Student: The target is the LPS-assembly lipoprotein LptE from Candidatus Pelagibacterales, possibly just one domain of it: MKNKFFLFFLSLLFLSNCGYKPIYSTKNLNFTIENIEKSNTSLNNKFEKSINSLKNTENDKKINIKIESEKKIKIKSKDSKGNALVFEIEIYLKFTSPNIDNKREKLFLRKITFNNSDDKFKLKQYENELEDILINEIVEDLISYLSSI

The starting binder is a nanobody: QVQLVESGGGLVQPGGSLRLSCAASGFKLSWFTLGWFRQDPGKEREFVAALKWSDGSTAYADSVKGRFTISRDNAKNTLYLQMNNPKPEDTAVYYCARADTFDPVRSASEYEYWGQGTQVTVSS

In silico complex, binder last:
């Protein structure tokens, strides 16, 4: 009885430690993004929209950023006939802070795989959903980086 | 799409010199770090040198510092490893690699893309 109760209690502690972890919150930002320099691409516009959707705090530290982005889709595996089975989508964001004396540059990257499908319409829709997920994850990485410097 | 093609390997005498080249294509070089690794049969790949493409800043393994020089040619999209005063222990297959990082990194696990390798043999 006591050993089974102890093991059960220890199991509950494990579940608590592996439970929900909050994603980085922007409510405590130590900076305000004043301007975002970018070229007018669909991907850059999605990044800007995602960055602007974050709540800015009142803070005297104002920064300007430049972003460049790229999406790549590559074949990860093929069947025996050479047809694509698994794709990988990669999204890159190059960040630059144009401070002449303390210029900062960083590359952010996220990747995810997805299966090919004969339904081209659903495949494209799923690709777009994955793109949005990766963009949001990269923006969280960027905000975390900016908060740490 | 990403391609890294090494060349310039071969036989070299101790105290001589050899220059390895790595032609790079299919990506924006200025976004990444490129590096040289080497591998003896039956061993893990060993870091040799890395270069941040955008500004040319470098990192070296202690075993090659002062003897090997990593450099690049922006016009040719080519990474180099100048091997001066090679020793028999420098005998290995040398690999060009690209990390998914902007800044130089030393761990092979940070490098996603690899060339096919070029053999360097330093006679004993």
């Amino acid at each position: 009885m006591k050993n089974k109760f102890f093991l059960f209690f220890l199991s509950l502690l494990f579940l608590s430690n592996c439970g929900y972890k909050p994603i980085y919150s922007t409510k405590n930002l130590n900076f305000t993004i004043e301007n975002i320099e970018k070229s007018n691409t669909s991907l850059n516009n999605k990044f800007e929209k995602s960055i602007n959707s974050l709540k800015n705090t009142e803070n005297d530290k104002k920064i300007n950023i430049k972003i460049e982005s790229e999406k790549k889709i590559k074949i990860k595996s093929k069947d025996s006939k050479g047809n694509a089975l698994v794709f990988e989508i990669e999204i890159y964001l190059k960040f630059t802070s144009p401070n002449i004396d303390n210029k900062r540059e960083k590359l952010f990257l996220r990747k995810i795989t997805f299966n090919n499908s004969d339904d081209k319409f659903k495949l494209k829709q799923y690709e777009n959903e994955l793109e949005d997920i990766l963009i949001n994850e990269i923006v969280e990485d960027l905000i975390s980086y900016l908060s740490s410097i | 799409q990403v391609q890294l093609v090494e060349s310039g390997g071969g036989l070299v005498q101790p105290g001589g010199s050899l220059r390895l080249s790595c032609a790079a294509s299919g990506f924006k070089l200025s976004w990444f770090t490129l590096g040289w690794f080497r591998q003896d049969p039956g061993k893990e790949r060993e870091f040799v040198a890395a270069l941040k493409w955008s500004d040319g800043s470098t990192a070296y393994a202690d075993s090659v510092k002062g003897r090997f020089t990593i450099s690049r040619d922006n016009a040719k999209n080519t990474l180099y490893l100048q091997m001066n005063n090679p020793k028999p222990e420098d005998t290995a297959v040398y690999y060009c690699a690209r990390a998914d990082t902007f800044d130089p990194v030393r761990s092979a696990s940070e490098y996603e893309y690899w060339g096919q390798g070029t053999q360097v043999t330093v006679s004993s």

Where do they meet?

Tutor: On target strands where Y92, L107 and L109 lie among charged residues, including E68, E70, E105, K72, K94 and K111. The nanobody approaches with CDR1 and CDR3, and numbering is sequential along each chain. All structures and effects on binding here are computed, not measured. Each variant is compared with the incumbent, the best design so far.

Student: What does W31L do in the binder's CDR1?

Tutor: It is predicted to bind much more weakly. W31 spreads across the target's E68, S69, E70, Y92, K94 and L107, whereas the leucine variant has no reliable placement. Leucine probably cannot replace that broad, flat ring.

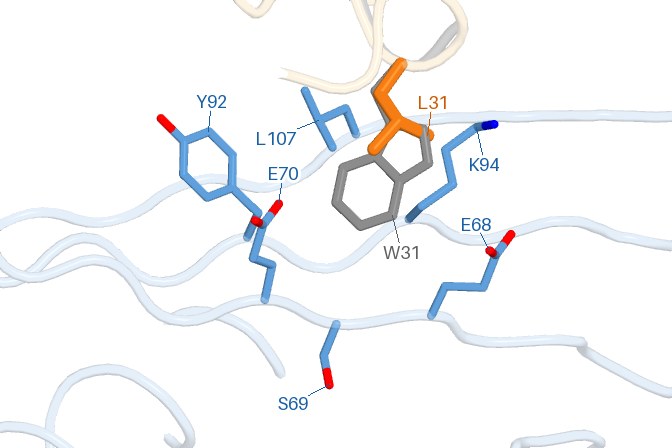
W31L overlaid on the earlier pose near target E70, Y92 and L107, with the old side chain gray, the new one orange and target residues blue. Throughout, dashed lines are the polar contacts of just the one model drawn; the text goes by what most predictions agree on, which may be fewer bonds.

Student: And K28R in CDR1 with R106Y in CDR3?

Tutor: The pair is expected to enhance affinity and becomes the incumbent. K28 only grazes the target's E70, but arginine, with its longer reach and spread-out charge, forms salt bridges with E68 and E70. Binder position 106 makes no lasting contact either way, and R98 loses its hydrogen bond to target Y92. The bridges are a plausible cause, though the mutations are not tested separately.

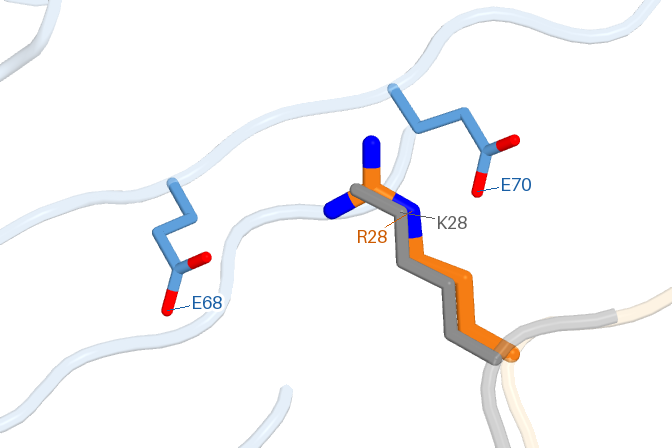
K28R beside target E68 and E70.

Student: What about F27G with F102L?

Tutor: Predicted affinity is about the same, so the incumbent stays. Glycine gives up F27's faint touch on the target's K72. In CDR3, leucine rests against target K94 and E105 as phenylalanine does, and the binder's K52, in CDR2, gains a salt bridge to E105. The effects may be small or may cancel.

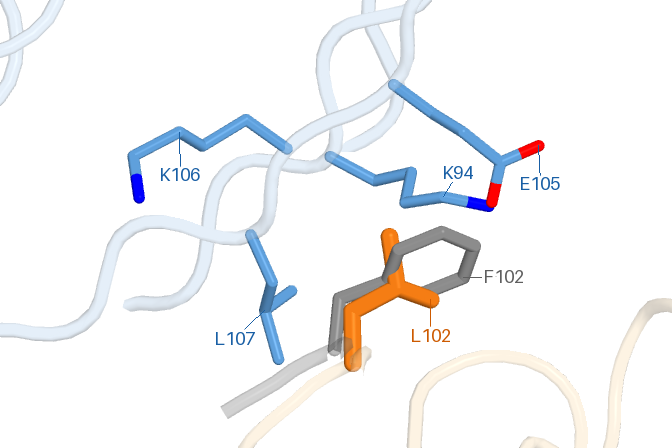
F102L near target K94, E105, K106 and L107.

Student: How does D100W fare in CDR3?

Tutor: By the model, it is far less likely to bind. D100 lies against the target's L109 and pairs with K111. Tryptophan removes the charge and adds considerable bulk, and no dependable arrangement emerges.

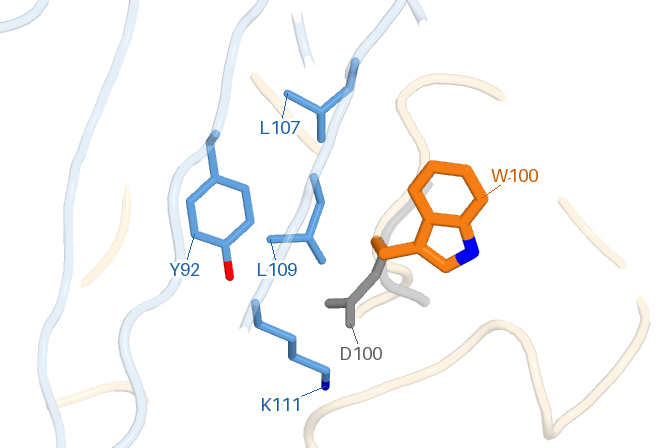
D100W near target Y92, L107, L109 and K111.

Student: Suppose W31K and R98I come together?

Tutor: They are expected to reduce affinity sharply. The complex becomes uncertain, with the broad ring at 31 gone along with CDR3 R98's slight contact with target Y92. Given W31L, I suspect the lost tryptophan, but R98I may contribute.

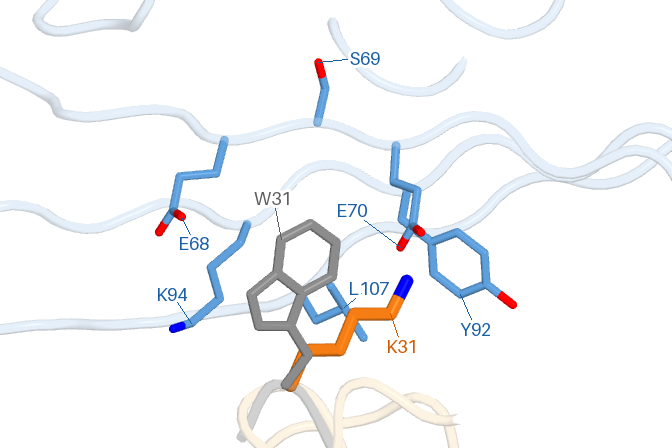
W31K overlaid on the earlier pose near target E68, E70, Y92 and K94.

Student: What happens with D100Y?

Tutor: This variant is predicted to bind far more weakly. No credible pose replaces the aspartate's contacts with target L109 and K111. Tyrosine has a polar hydroxyl, but it is still large and neutral, so size, charge or both could be responsible.

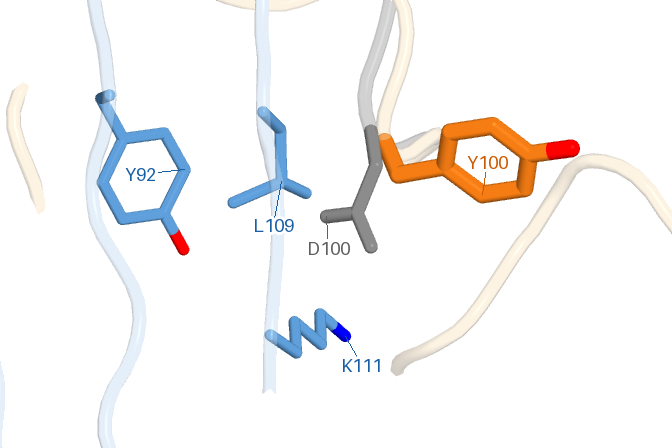
D100Y overlaid on the earlier pose near target Y92, L109 and K111.

Student: And S109G in the binder's CDR3?

Tutor: It is expected to leave affinity essentially unchanged, and is not carried forward. Neither serine nor glycine makes sustained contact with the target, and the loop seems to tolerate the extra flexibility.

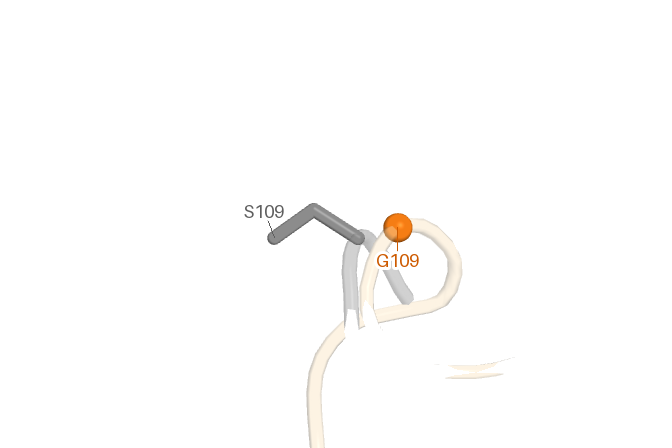
S109G, with no target residue close enough to be drawn.

Student: What about D100F with E112Q, both in CDR3?

Tutor: Binding becomes much less likely, by the model. Both original acids pair with the target's K111, and D100 also meets L109. With both neutralized, the binder finds no convincing position. Aromatics at 100 are already unfavorable alone, so this says little about E112Q itself.

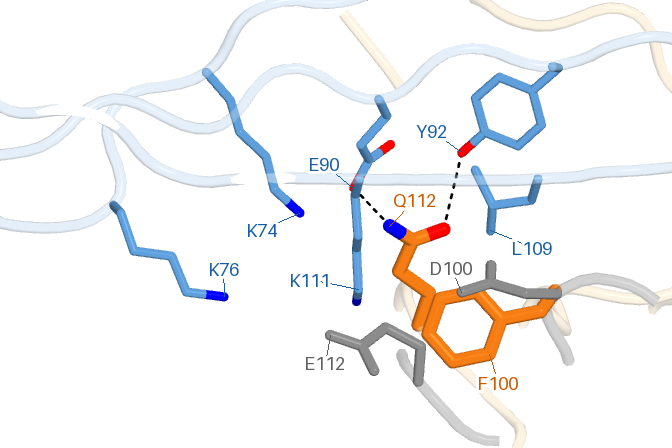
D100F and E112Q near target K74, E90, L109 and K111.

Student: Back in CDR1, what does F32W do?

Tutor: It is predicted to bind more weakly. Either ring sits against the target's Y92 and L107, but with tryptophan, binder D100 leaves L109 and approaches the like-charged E90, while binder F102 picks up L107. The larger ring may push CDR3 into a poorer arrangement.

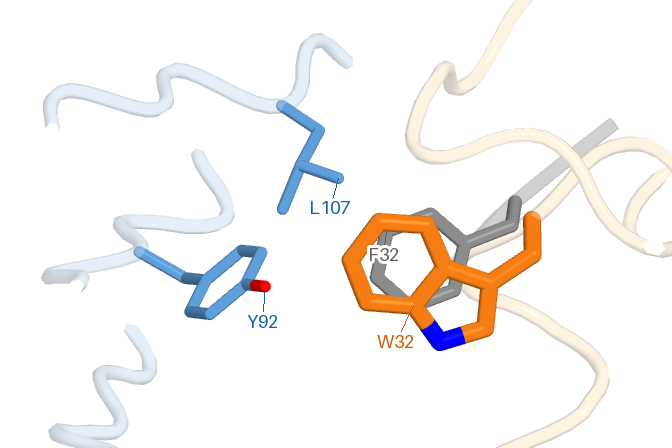
F32W beside target Y92 and L107.

Student: And F102I?

Tutor: That is expected to enhance affinity, making it the new incumbent. Phenylalanine touches target K94 and E105, while isoleucine keeps only E105. Elsewhere, binder K52 gains its salt bridge to E105 and R98 recovers its hydrogen bond to Y92. A compact, branched side chain may let its neighbors settle better. The bridge may not be the whole explanation, since it also appears in the F27G and F102L variant without a net gain.

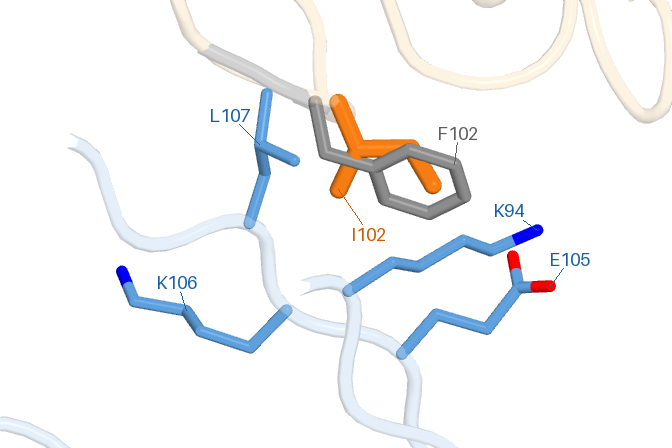
F102I near target K94, E105, K106 and L107.

Student: How about Y113P, at the end of CDR3?

Tutor: The model makes it less likely to bind. Y113 hydrogen-bonds to the target's K74 and E90, and proline holds no steady contact. Losing those bonds is a reasonable explanation in this design.

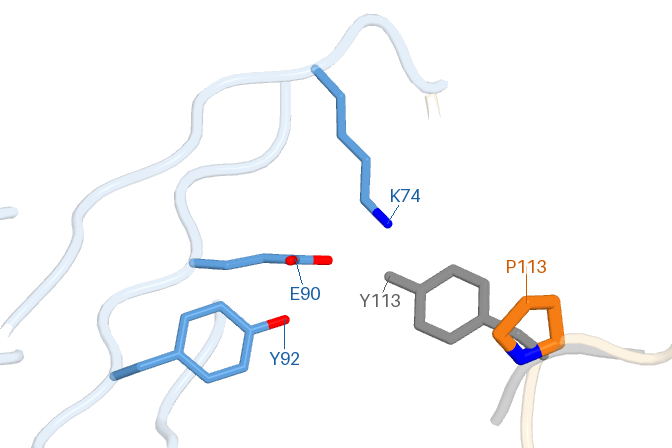
Y113P near target K74, E90 and Y92.

Student: What does G26T do in CDR1?

Tutor: It is predicted to bind more tightly and takes over as incumbent. Glycine's backbone hydrogen bond to target K72 disappears, and threonine has no stable contact of its own. However, neighboring F27 now nestles against the target's E70, K72 and Y92. Threonine restricts the backbone more than glycine does, so it may reshape the loop to present that ring.

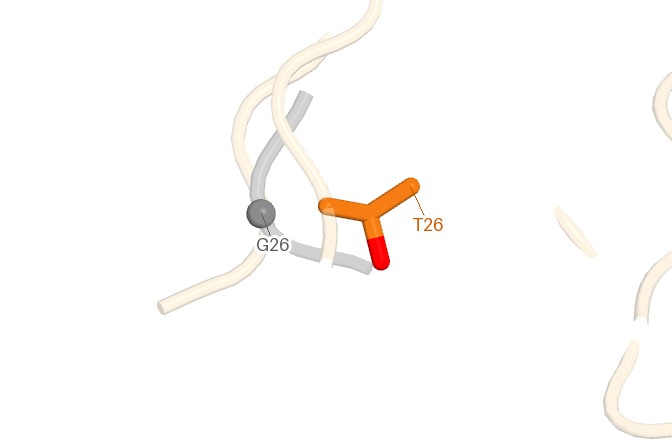
G26T, with no target residue near enough to be shown.

Student: And Y113P on this incumbent?

Tutor: Now predicted affinity hardly changes, and the incumbent stands. Here Y113 only brushes target K74, E90 and Y92, so there is apparently less to lose. Proline again makes no lasting contact, while binder D100 regains a salt bridge to K111 that the incumbent lacks. A mutation's cost can depend on the surrounding design.

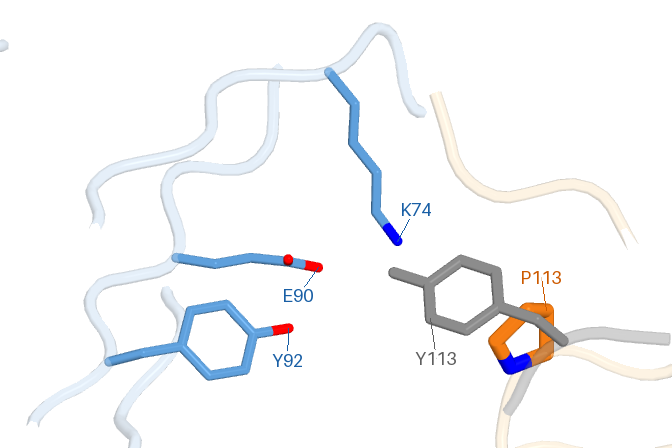
Y113P in the G26T background, near target K74, E90 and Y92.

Student: What about I102K with Y113W?

Tutor: A large reduction in affinity is expected. In the incumbent, I102 fits against the target's K94, E105, K106 and L107, and Y113 is marginal; the variant has no trustworthy pose. A lysine at 102 could be repelled by those target lysines, or tryptophan could crowd the edge. The pair cannot tell us which.

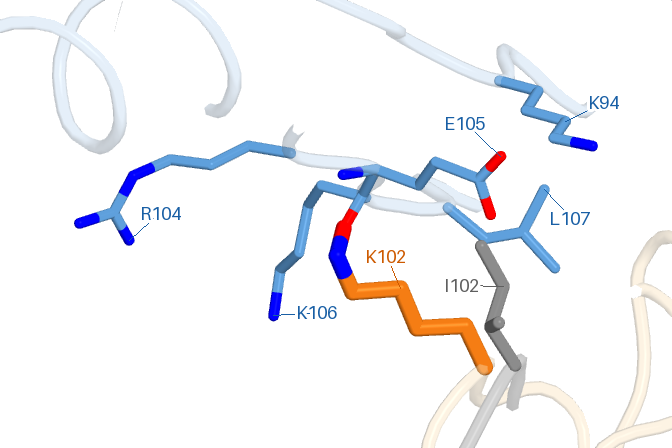
I102K near target K94, R104, E105, K106 and L107.

Student: And F27A with F32I?

Tutor: That variant is far less likely to bind, by the model. F27 covers target E70, K72 and Y92, and F32 covers Y92 and L107. Without these rings, the binder's placement is unresolved. Stripping the aromatic cover from Y92 is a plausible cause, though neither mutation is isolated.

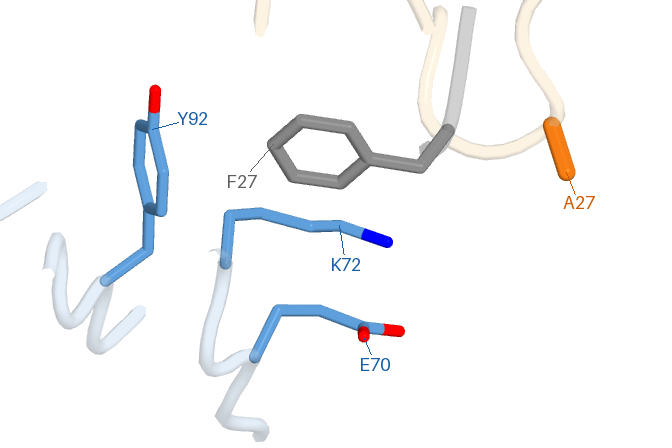
F27A overlaid on the earlier pose near target E70, K72 and Y92.

Student: How do R28K and I102Y fare?

Tutor: Together they are predicted to bind more weakly. Lysine still touches the target's E70 but loses arginine's salt bridges to E68 and E70. Tyrosine keeps target K94 and E105 and hydrogen-bonds to the latter, but gives up K106 and L107. Binder K52 loses its bridge to E105, while D100 gains one to K111. The result fits a preference for R28 and I102 without apportioning the loss.

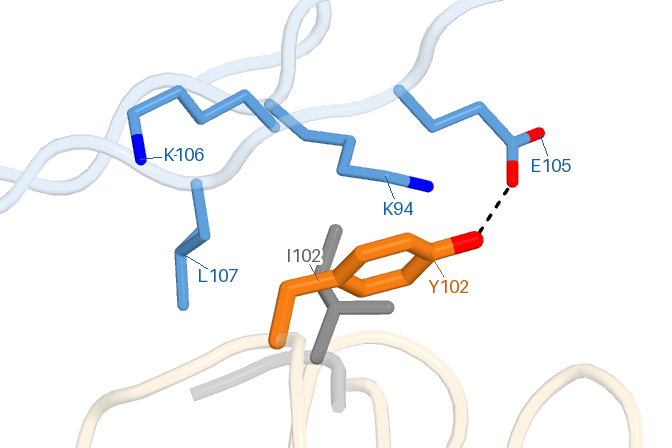
I102Y near target K94, E105, K106 and L107.

Student: What does R28Y do?

Tutor: It is expected to reduce affinity greatly. Arginine pairs with the target's E68 and E70, whereas tyrosine yields no well-defined complex. This acidic patch appears to need a positive partner, which a neutral ring cannot be.

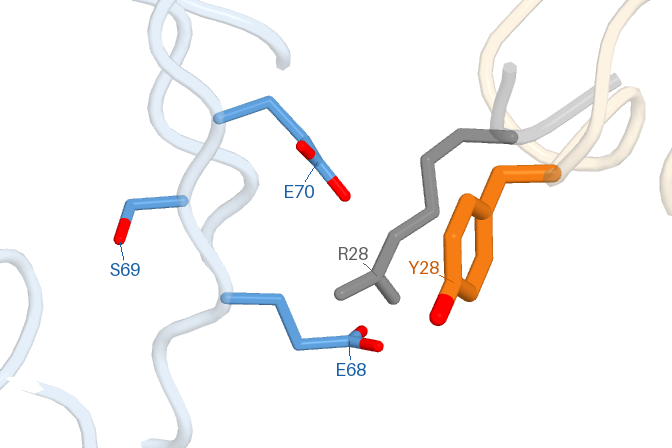
R28Y overlaid on the earlier pose near target E68, S69 and E70.

Student: And W31M?

Tutor: Much weaker binding is predicted, although methionine reaches the same target residues as tryptophan. Binder F27 loses Y92, and R28 loses its bridge to E70. Meanwhile, binder V2 meets K72, and S30 hydrogen-bonds to E68 and, through the backbone, to K94. These shifts do not clearly explain so large a drop. Perhaps a flexible chain cannot fill the surface or support the loop as a rigid ring does.

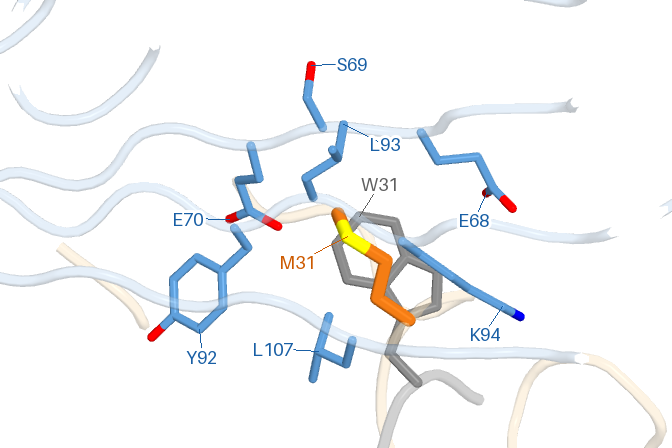
W31M near target E68, E70, Y92, K94 and L107.

Student: Which design is best overall?

Tutor: The one carrying G26T, K28R, F102I and R106Y. It is predicted to bind far more tightly than the start, with a confidently modelled interface: QVQLVESGGGLVQPGGSLRLSCAASTFRLSWFTLGWFRQDPGKEREFVAALKWSDGSTAYADSVKGRFTISRDNAKNTLYLQMNNPKPEDTAVYYCARADTIDPVYSASEYEYWGQGTQVTVSS

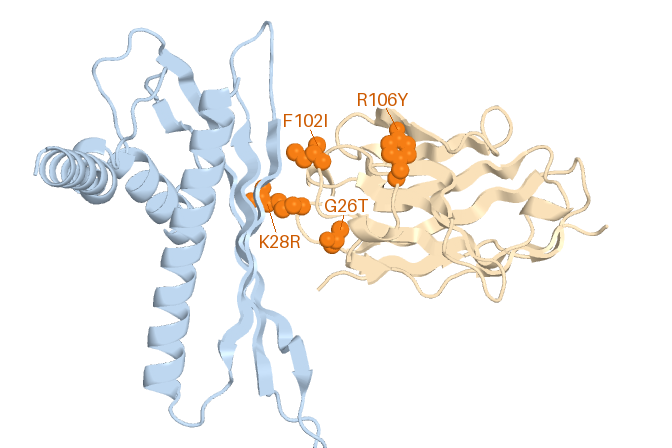
The final complex, with the target pale blue, the binder pale orange and side chains that differ from the start as orange spheres.

Student: So what does this target want from a binder?

Tutor: The predictions favor an aromatic CDR1 around the target's Y92, with tryptophan at 31 and phenylalanines at 27 and 32, helped indirectly by threonine at 26. They favor complementary charges nearby: binder R28 for target E68 and E70, K52 for E105, and E112 for K111, though the last two are not tested alone. In CDR3, they favor a compact isoleucine at 102 and aspartate at 100, which rests against target L109 even when its salt bridge is absent. Binder position 109 tolerates glycine, and Y113 matters less once its hydrogen bonds are gone. They disfavor replacing W31, putting aromatics at 100, enlarging F32, removing both CDR1 phenylalanines, or trading R28's charge for a neutral ring.